The starting design is an antibody Fv that sits across strands and loops of the bacterial Type VI secretion amidase effector 2 protein, touching it with both chains.

Target: MPYVYANAKALQDTEKVGNHHQCVELIQHYIRVGQASTWQQGAAVFGNKNIEVGTVIATFVNGRYPNHNSGNHAAFFLGQDTGGIWVMDQWKDDIAKPRVSKRYIRKLHNGSVRSDGTYIRMSNNAEAYFIVE

Starting design: VH: EVQLVQSGAEVKKPGSSVKVSCKASGGTFSDSDISWVRQAPGQGLEWMGGIYPYDDDTNYAQKFQGRVTITADESTSTAYMELSSLRSEDTAVYYCARDDDDDMTDALYSWGQGTLVTVSS VL: NFMLTQPHSVSESPGKTVTISCTRSSGSIERNEVYWYQQRPGSAPTTVIYRDKNAHSGVPDRFSGSIDSSSNSASLTISGLKTEDEADYYCQSFDDSNEVMVFGGGTKLTVL

Numbering is sequential along each chain. Heavy-chain aspartates pair with target R106, R114 and R121, while heavy-chain M104 rests against target H73 and W91. The light chain meets target D81, W86, Y104 and H109, among others. All structures and effects on binding here are computed rather than measured, and may be mistaken. Each design edits the template, meaning the best design so far.

## Design 1

Q: Heavy-chain D103, in CDR-H3, hydrogen-bonds through its backbone to target N124. What does D103T do?

A: Predicted affinity is about the same, so the template stays. Threonine loses that bond and only grazes target W91 and D93. A new salt bridge from light-chain K53 to target D13 may offset the loss.

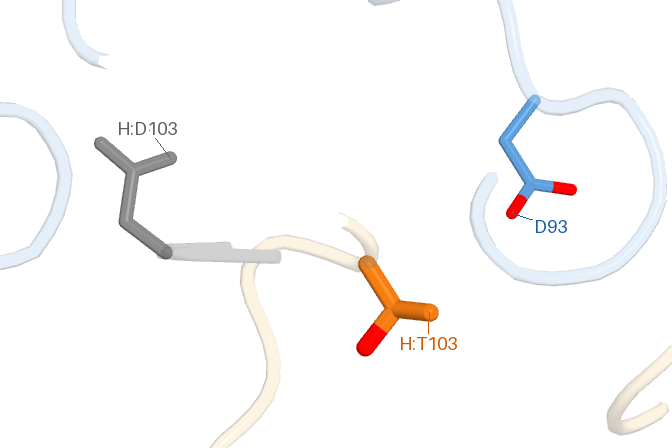
Heavy-chain D103T near target D93, with the old side chain gray, the new one orange and the target blue. Dashes in these pictures mark polar contacts in a single prediction; the text goes by what most predictions agree on, which may be fewer bonds.

## Design 2

Q: Heavy-chain Y54, in CDR-H2, lies against target R114 and I120 and hydrogen-bonds to the target S115 backbone. Heavy-chain Y109, in CDR-H3, has no lasting contact. How does Y54S/Y109R fare?

A: It is a better predicted binder and becomes the template. The serine only brushes target R114, while the arginine pairs with target D93 and touches I95. The pose shifts, and heavy-chain D55 and D57 gain salt bridges to target R114 and R121, respectively. Better charge pairing probably helps, though neither edit can be credited alone.

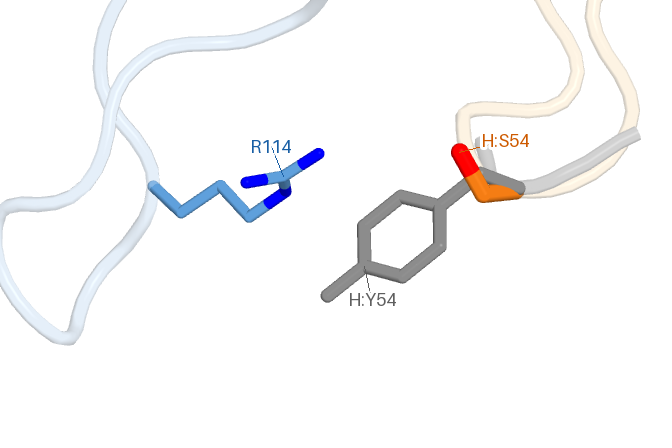
Heavy-chain Y54S beside target R114.

## Design 3

Q: Heavy-chain D103 still makes its backbone bond to target N124. What follows from D103S?

A: Predicted affinity increases greatly, and this becomes the template. Serine keeps the bond. Light-chain D52 gains a salt bridge to target R99, and light-chain R51 is no longer near the like-charged target K97. Threonine also removed the charge, without benefit on the earlier template, so serine's smaller size may matter.

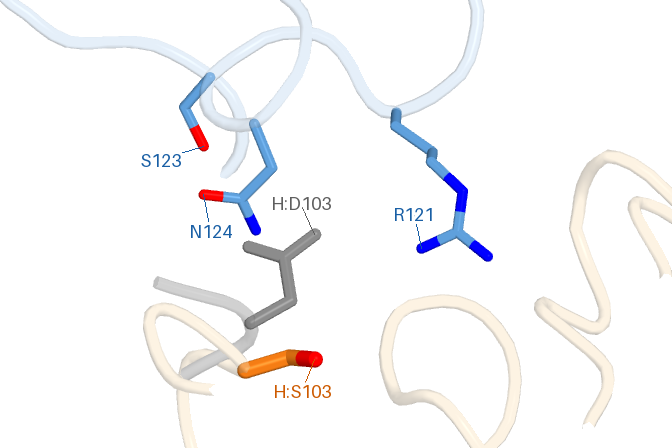
Heavy-chain D103S with target R121, S123 and N124.

## Design 4

Q: Light-chain R31, in CDR-L1, pairs with target D81, lies against W86 and Y104, and hydrogen-bonds to the latter. Light-chain A55, in CDR-L2, grazes target I95. What about R31K/A55R?

A: The pair underperforms in silico and is dropped. Lysine keeps the salt bridge and packing but loses the hydrogen bond, and the new arginine finds no stable partner. The pose also shifts, separating heavy-chain D55 from target R114. Either edit could be responsible.

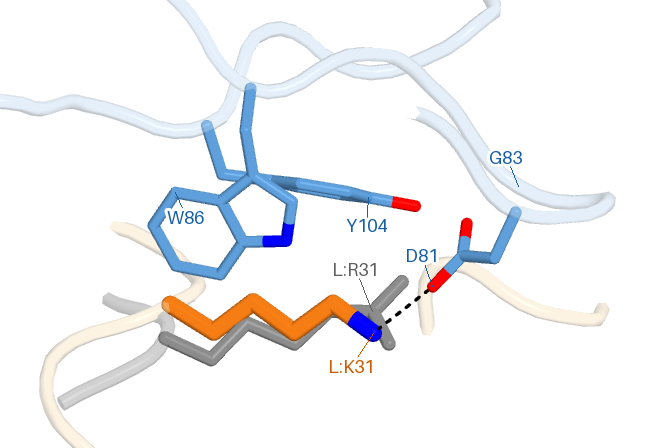
Light-chain R31K with target D81, G83, W86 and Y104.

## Design 5

Q: Heavy-chain T105, in CDR-H3, rests on target W91. What happens with T105G?

A: The edit is expected to reduce affinity sharply and is not kept. Glycine makes no lasting contact, and light-chain D52 loses its bridge to target R99. Removing the side chain probably costs packing and loosens the loop.

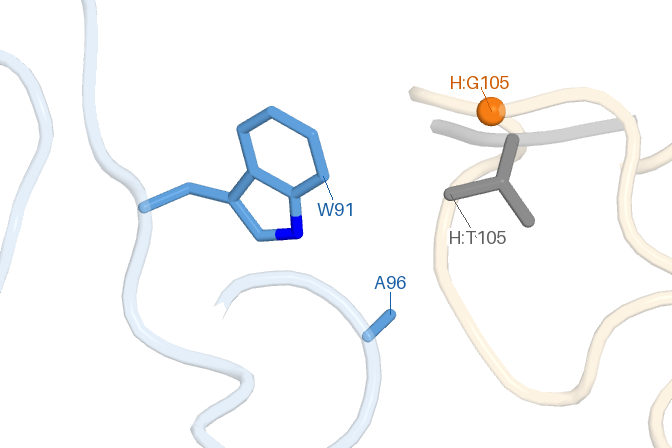
Heavy-chain T105G with target W91 and A96.

## Design 6

Q: How does heavy-chain T105L, a larger side chain at the same contact with target W91, compare with the template?

A: It is a poorer predicted binder, so threonine stays. The pose shifts, and leucine leaves target W91 and merely skims N124. The bridge to target R99 is again lost. Fit seems to matter more here than hydrophobic bulk.

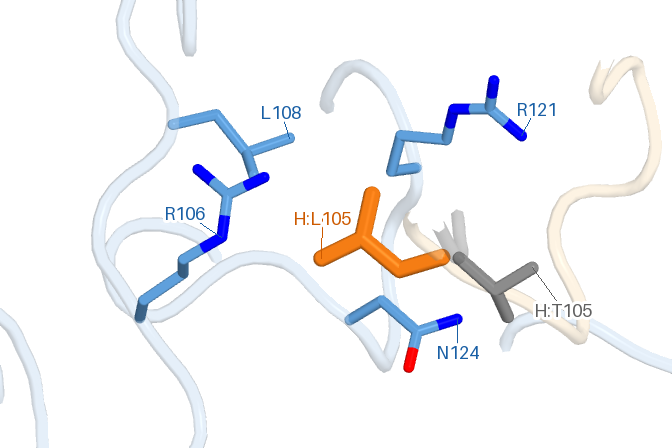
Heavy-chain T105L with target R106, L108, R121 and N124.

## Design 7

Q: Heavy-chain D55, in CDR-H2, pairs with target R114, touches I120 and hydrogen-bonds to the R121 backbone. Heavy-chain M104, in CDR-H3, contacts target H73 and W91. What does D55E/M104I do?

A: Predicted affinity decreases greatly, and the template stands. Glutamate keeps the salt bridge but loses the backbone bond, while isoleucine reaches only target W91. Side-chain length and branching may both matter, but their effects are not separated.

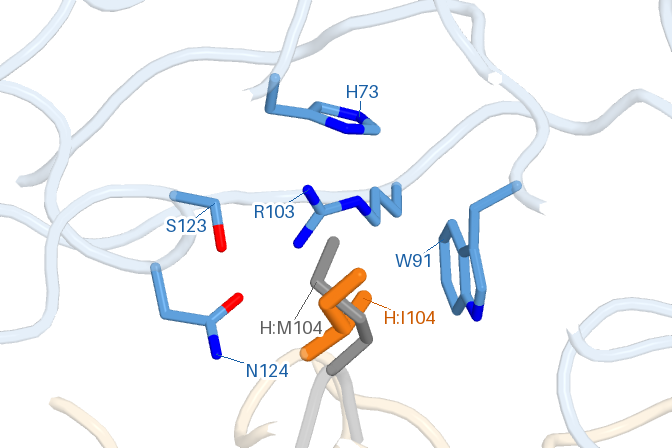
Heavy-chain M104I with target H73, W91 and nearby residues.

## Design 8

Q: Light-chain N98, in CDR-L3, only brushes target H109. What is the effect of N98L?

A: This is a far poorer predicted binder and is set aside. Leucine makes the same faint contact, which does not explain the result. The cost may be indirect, since light-chain R31 loses its hydrogen bond to target Y104 and light-chain Y50 leaves target I95.

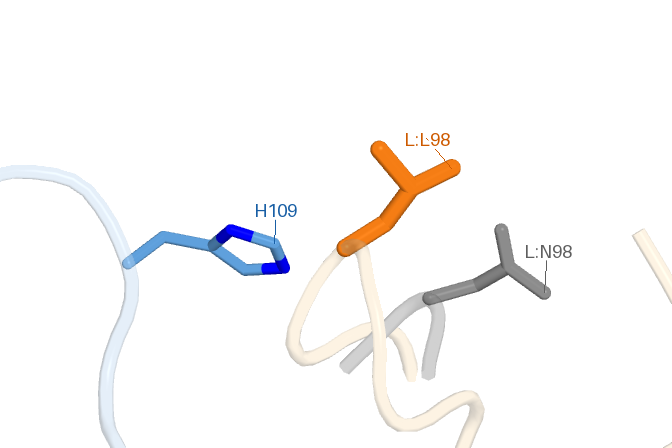
Light-chain N98L beside target H109.

## Design 9

Q: Heavy-chain D57, in CDR-H2, pairs with target R121, and heavy-chain T105 rests on target W91. How does D57Q/T105Y fare?

A: It underperforms badly in silico and is dropped. The modelled pose is too uncertain to read contacts from. Losing a charge or crowding in a ring could each contribute.

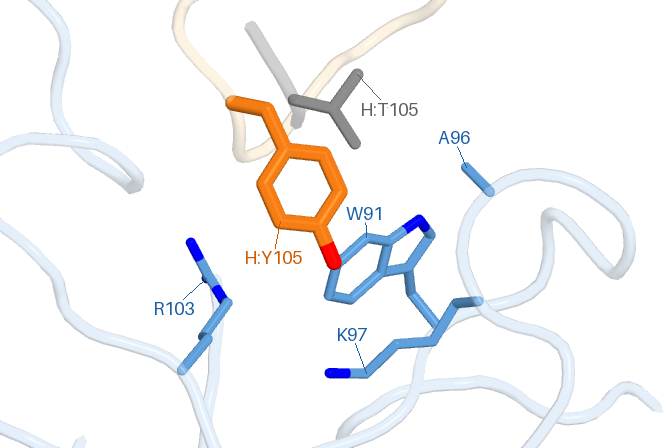
Heavy-chain T105Y with target W91, A96, K97 and R103.

## Design 10

Q: Light-chain D52, in CDR-L2, forms a salt bridge with target R99. What does D52T do?

A: A large decrease in predicted affinity leaves the template unchanged. Threonine touches target P98 instead. A neutral side chain cannot replace the charge pair, which likely explains the drop.

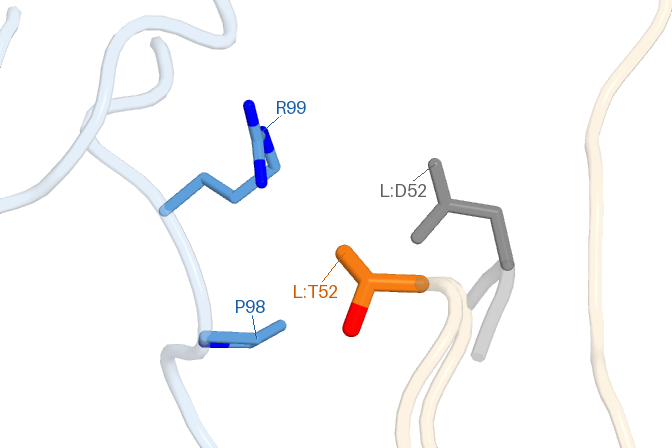
Light-chain D52T with target P98 and R99.

## Design 11

Q: Heavy-chain D33, in CDR-H1, pairs with target R121. What happens with D33Y?

A: It is expected to reduce affinity greatly, so aspartate stays. Tyrosine hardly reaches target R121, which also loses its bridge to heavy-chain D57. Heavy-chain D106 gains bridges to target R106 and R121, apparently too little to repay these losses and others at target W91 and R99.

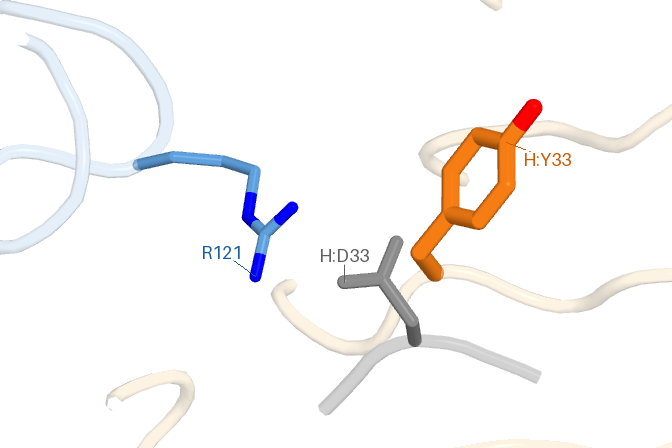
Heavy-chain D33Y beside target R121.

## Design 12

Q: Light-chain E33, in CDR-L1, grazes target K102, and light-chain D96, in CDR-L3, lies against target Y104 and R106. What about E33Q/D96K?

A: The result is a much poorer predicted binder, and neither edit is kept. Glutamine skims target R103, while lysine hydrogen-bonds to the target Y104 backbone and stays against R106. Both edits remove negative charge beside a basic strand, which probably suits it poorly.

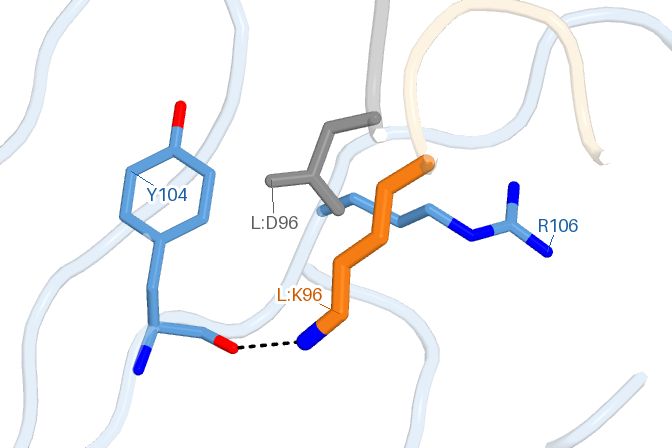
Light-chain D96K with target Y104 and R106.

## Design 13

Q: Heavy-chain T105 touches target W91, and light-chain D96 touches target Y104 and R106. What comes of changing both, as T105A/D96Y?

A: Predicted affinity decreases steeply, and the template holds. No reliable pose emerges, so contacts cannot explain why. Alanine may be too small, or tyrosine too bulky.

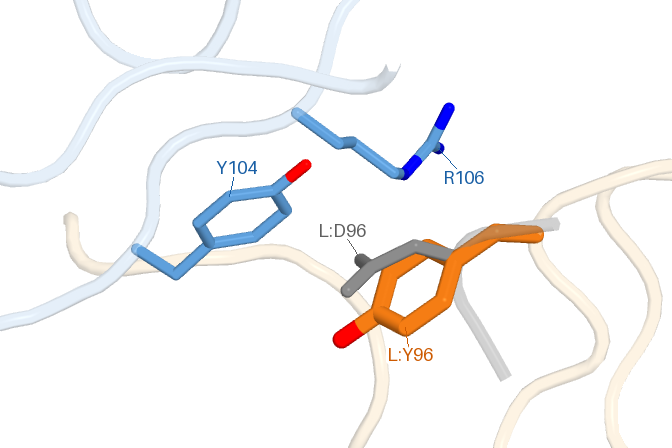
Light-chain D96Y with target Y104 and R106.

## Design 14

Q: Light-chain R31 engages target D81, W86 and Y104, while light-chain N98 brushes target H109. How does R31K/N98L do?

A: It underperforms by a wide margin in silico and is dropped. Lysine again lacks the hydrogen bond to target Y104. Leucine now lies against target R106, which light-chain F94 and D96 no longer touch. N98L was very costly alone, so it may account for much of this.

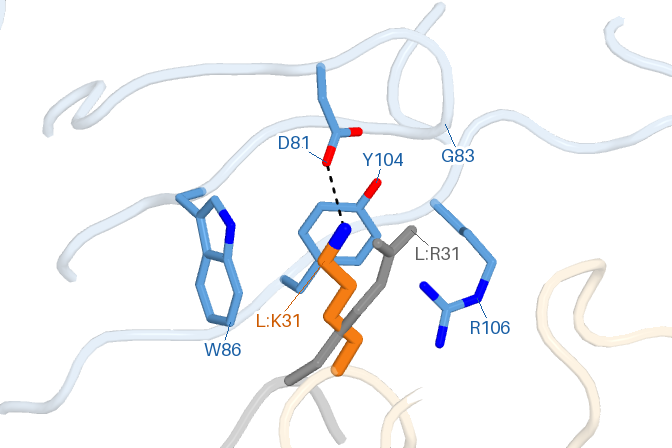
Light-chain R31K with target D81, W86, Y104 and R106.

## Design 15

Q: Light-chain D96 sits against target Y104 and R106. What does D96K do alone?

A: It is expected to reduce affinity markedly and is not kept. Lysine hydrogen-bonds to the target Y104 backbone, touches target R106 and bonds to it through its own backbone. Placing a positive charge beside that arginine plausibly outweighs the new bonds.

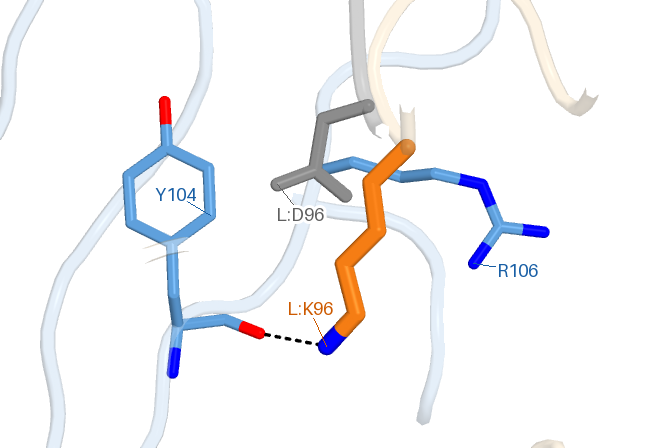
Light-chain D96K beside target Y104 and R106.

## What this target wants

The best is design 3, a far better predicted binder than the start, carrying heavy-chain Y54S/D103S/Y109R. Its interface is modelled with moderate confidence.

Final design: VH: EVQLVQSGAEVKKPGSSVKVSCKASGGTFSDSDISWVRQAPGQGLEWMGGIYPSDDDTNYAQKFQGRVTITADESTSTAYMELSSLRSEDTAVYYCARDDDDSMTDALRSWGQGTLVTVSS VL: NFMLTQPHSVSESPGKTVTISCTRSSGSIERNEVYWYQQRPGSAPTTVIYRDKNAHSGVPDRFSGSIDSSSNSASLTISGLKTEDEADYYCQSFDDSNEVMVFGGGTKLTVL

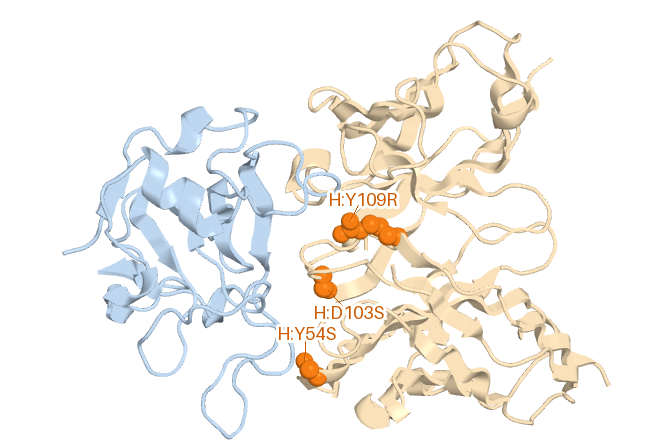
The final complex, with the target pale blue, the binder pale orange and side chains that differ from the start as orange spheres.

The predictions favor acidic side chains facing the target's arginines: heavy-chain D33 and D57 at R121, heavy-chain D55 at R114, light-chain D52 at R99, and light-chain D96 and E99 at R106. Single edits support heavy-chain D33 and light-chain D52 and D96 most directly. Where the target is acidic, they favor arginine, with heavy-chain R109 at target D93 and light-chain R31 at target D81, though both rest on paired edits.

In CDR-H3, the preferred heavy-chain pattern is a small serine at 103 by target N124, a flexible methionine at 104 spanning target H73 and W91, and a compact threonine at 105 against that tryptophan. Serine at heavy-chain 54 is favored together with Y109R.

The predictions argue against removing or reversing those negative charges, against glycine or leucine at heavy-chain 105, and against leucine at light-chain 98, despite how little that position touches the target.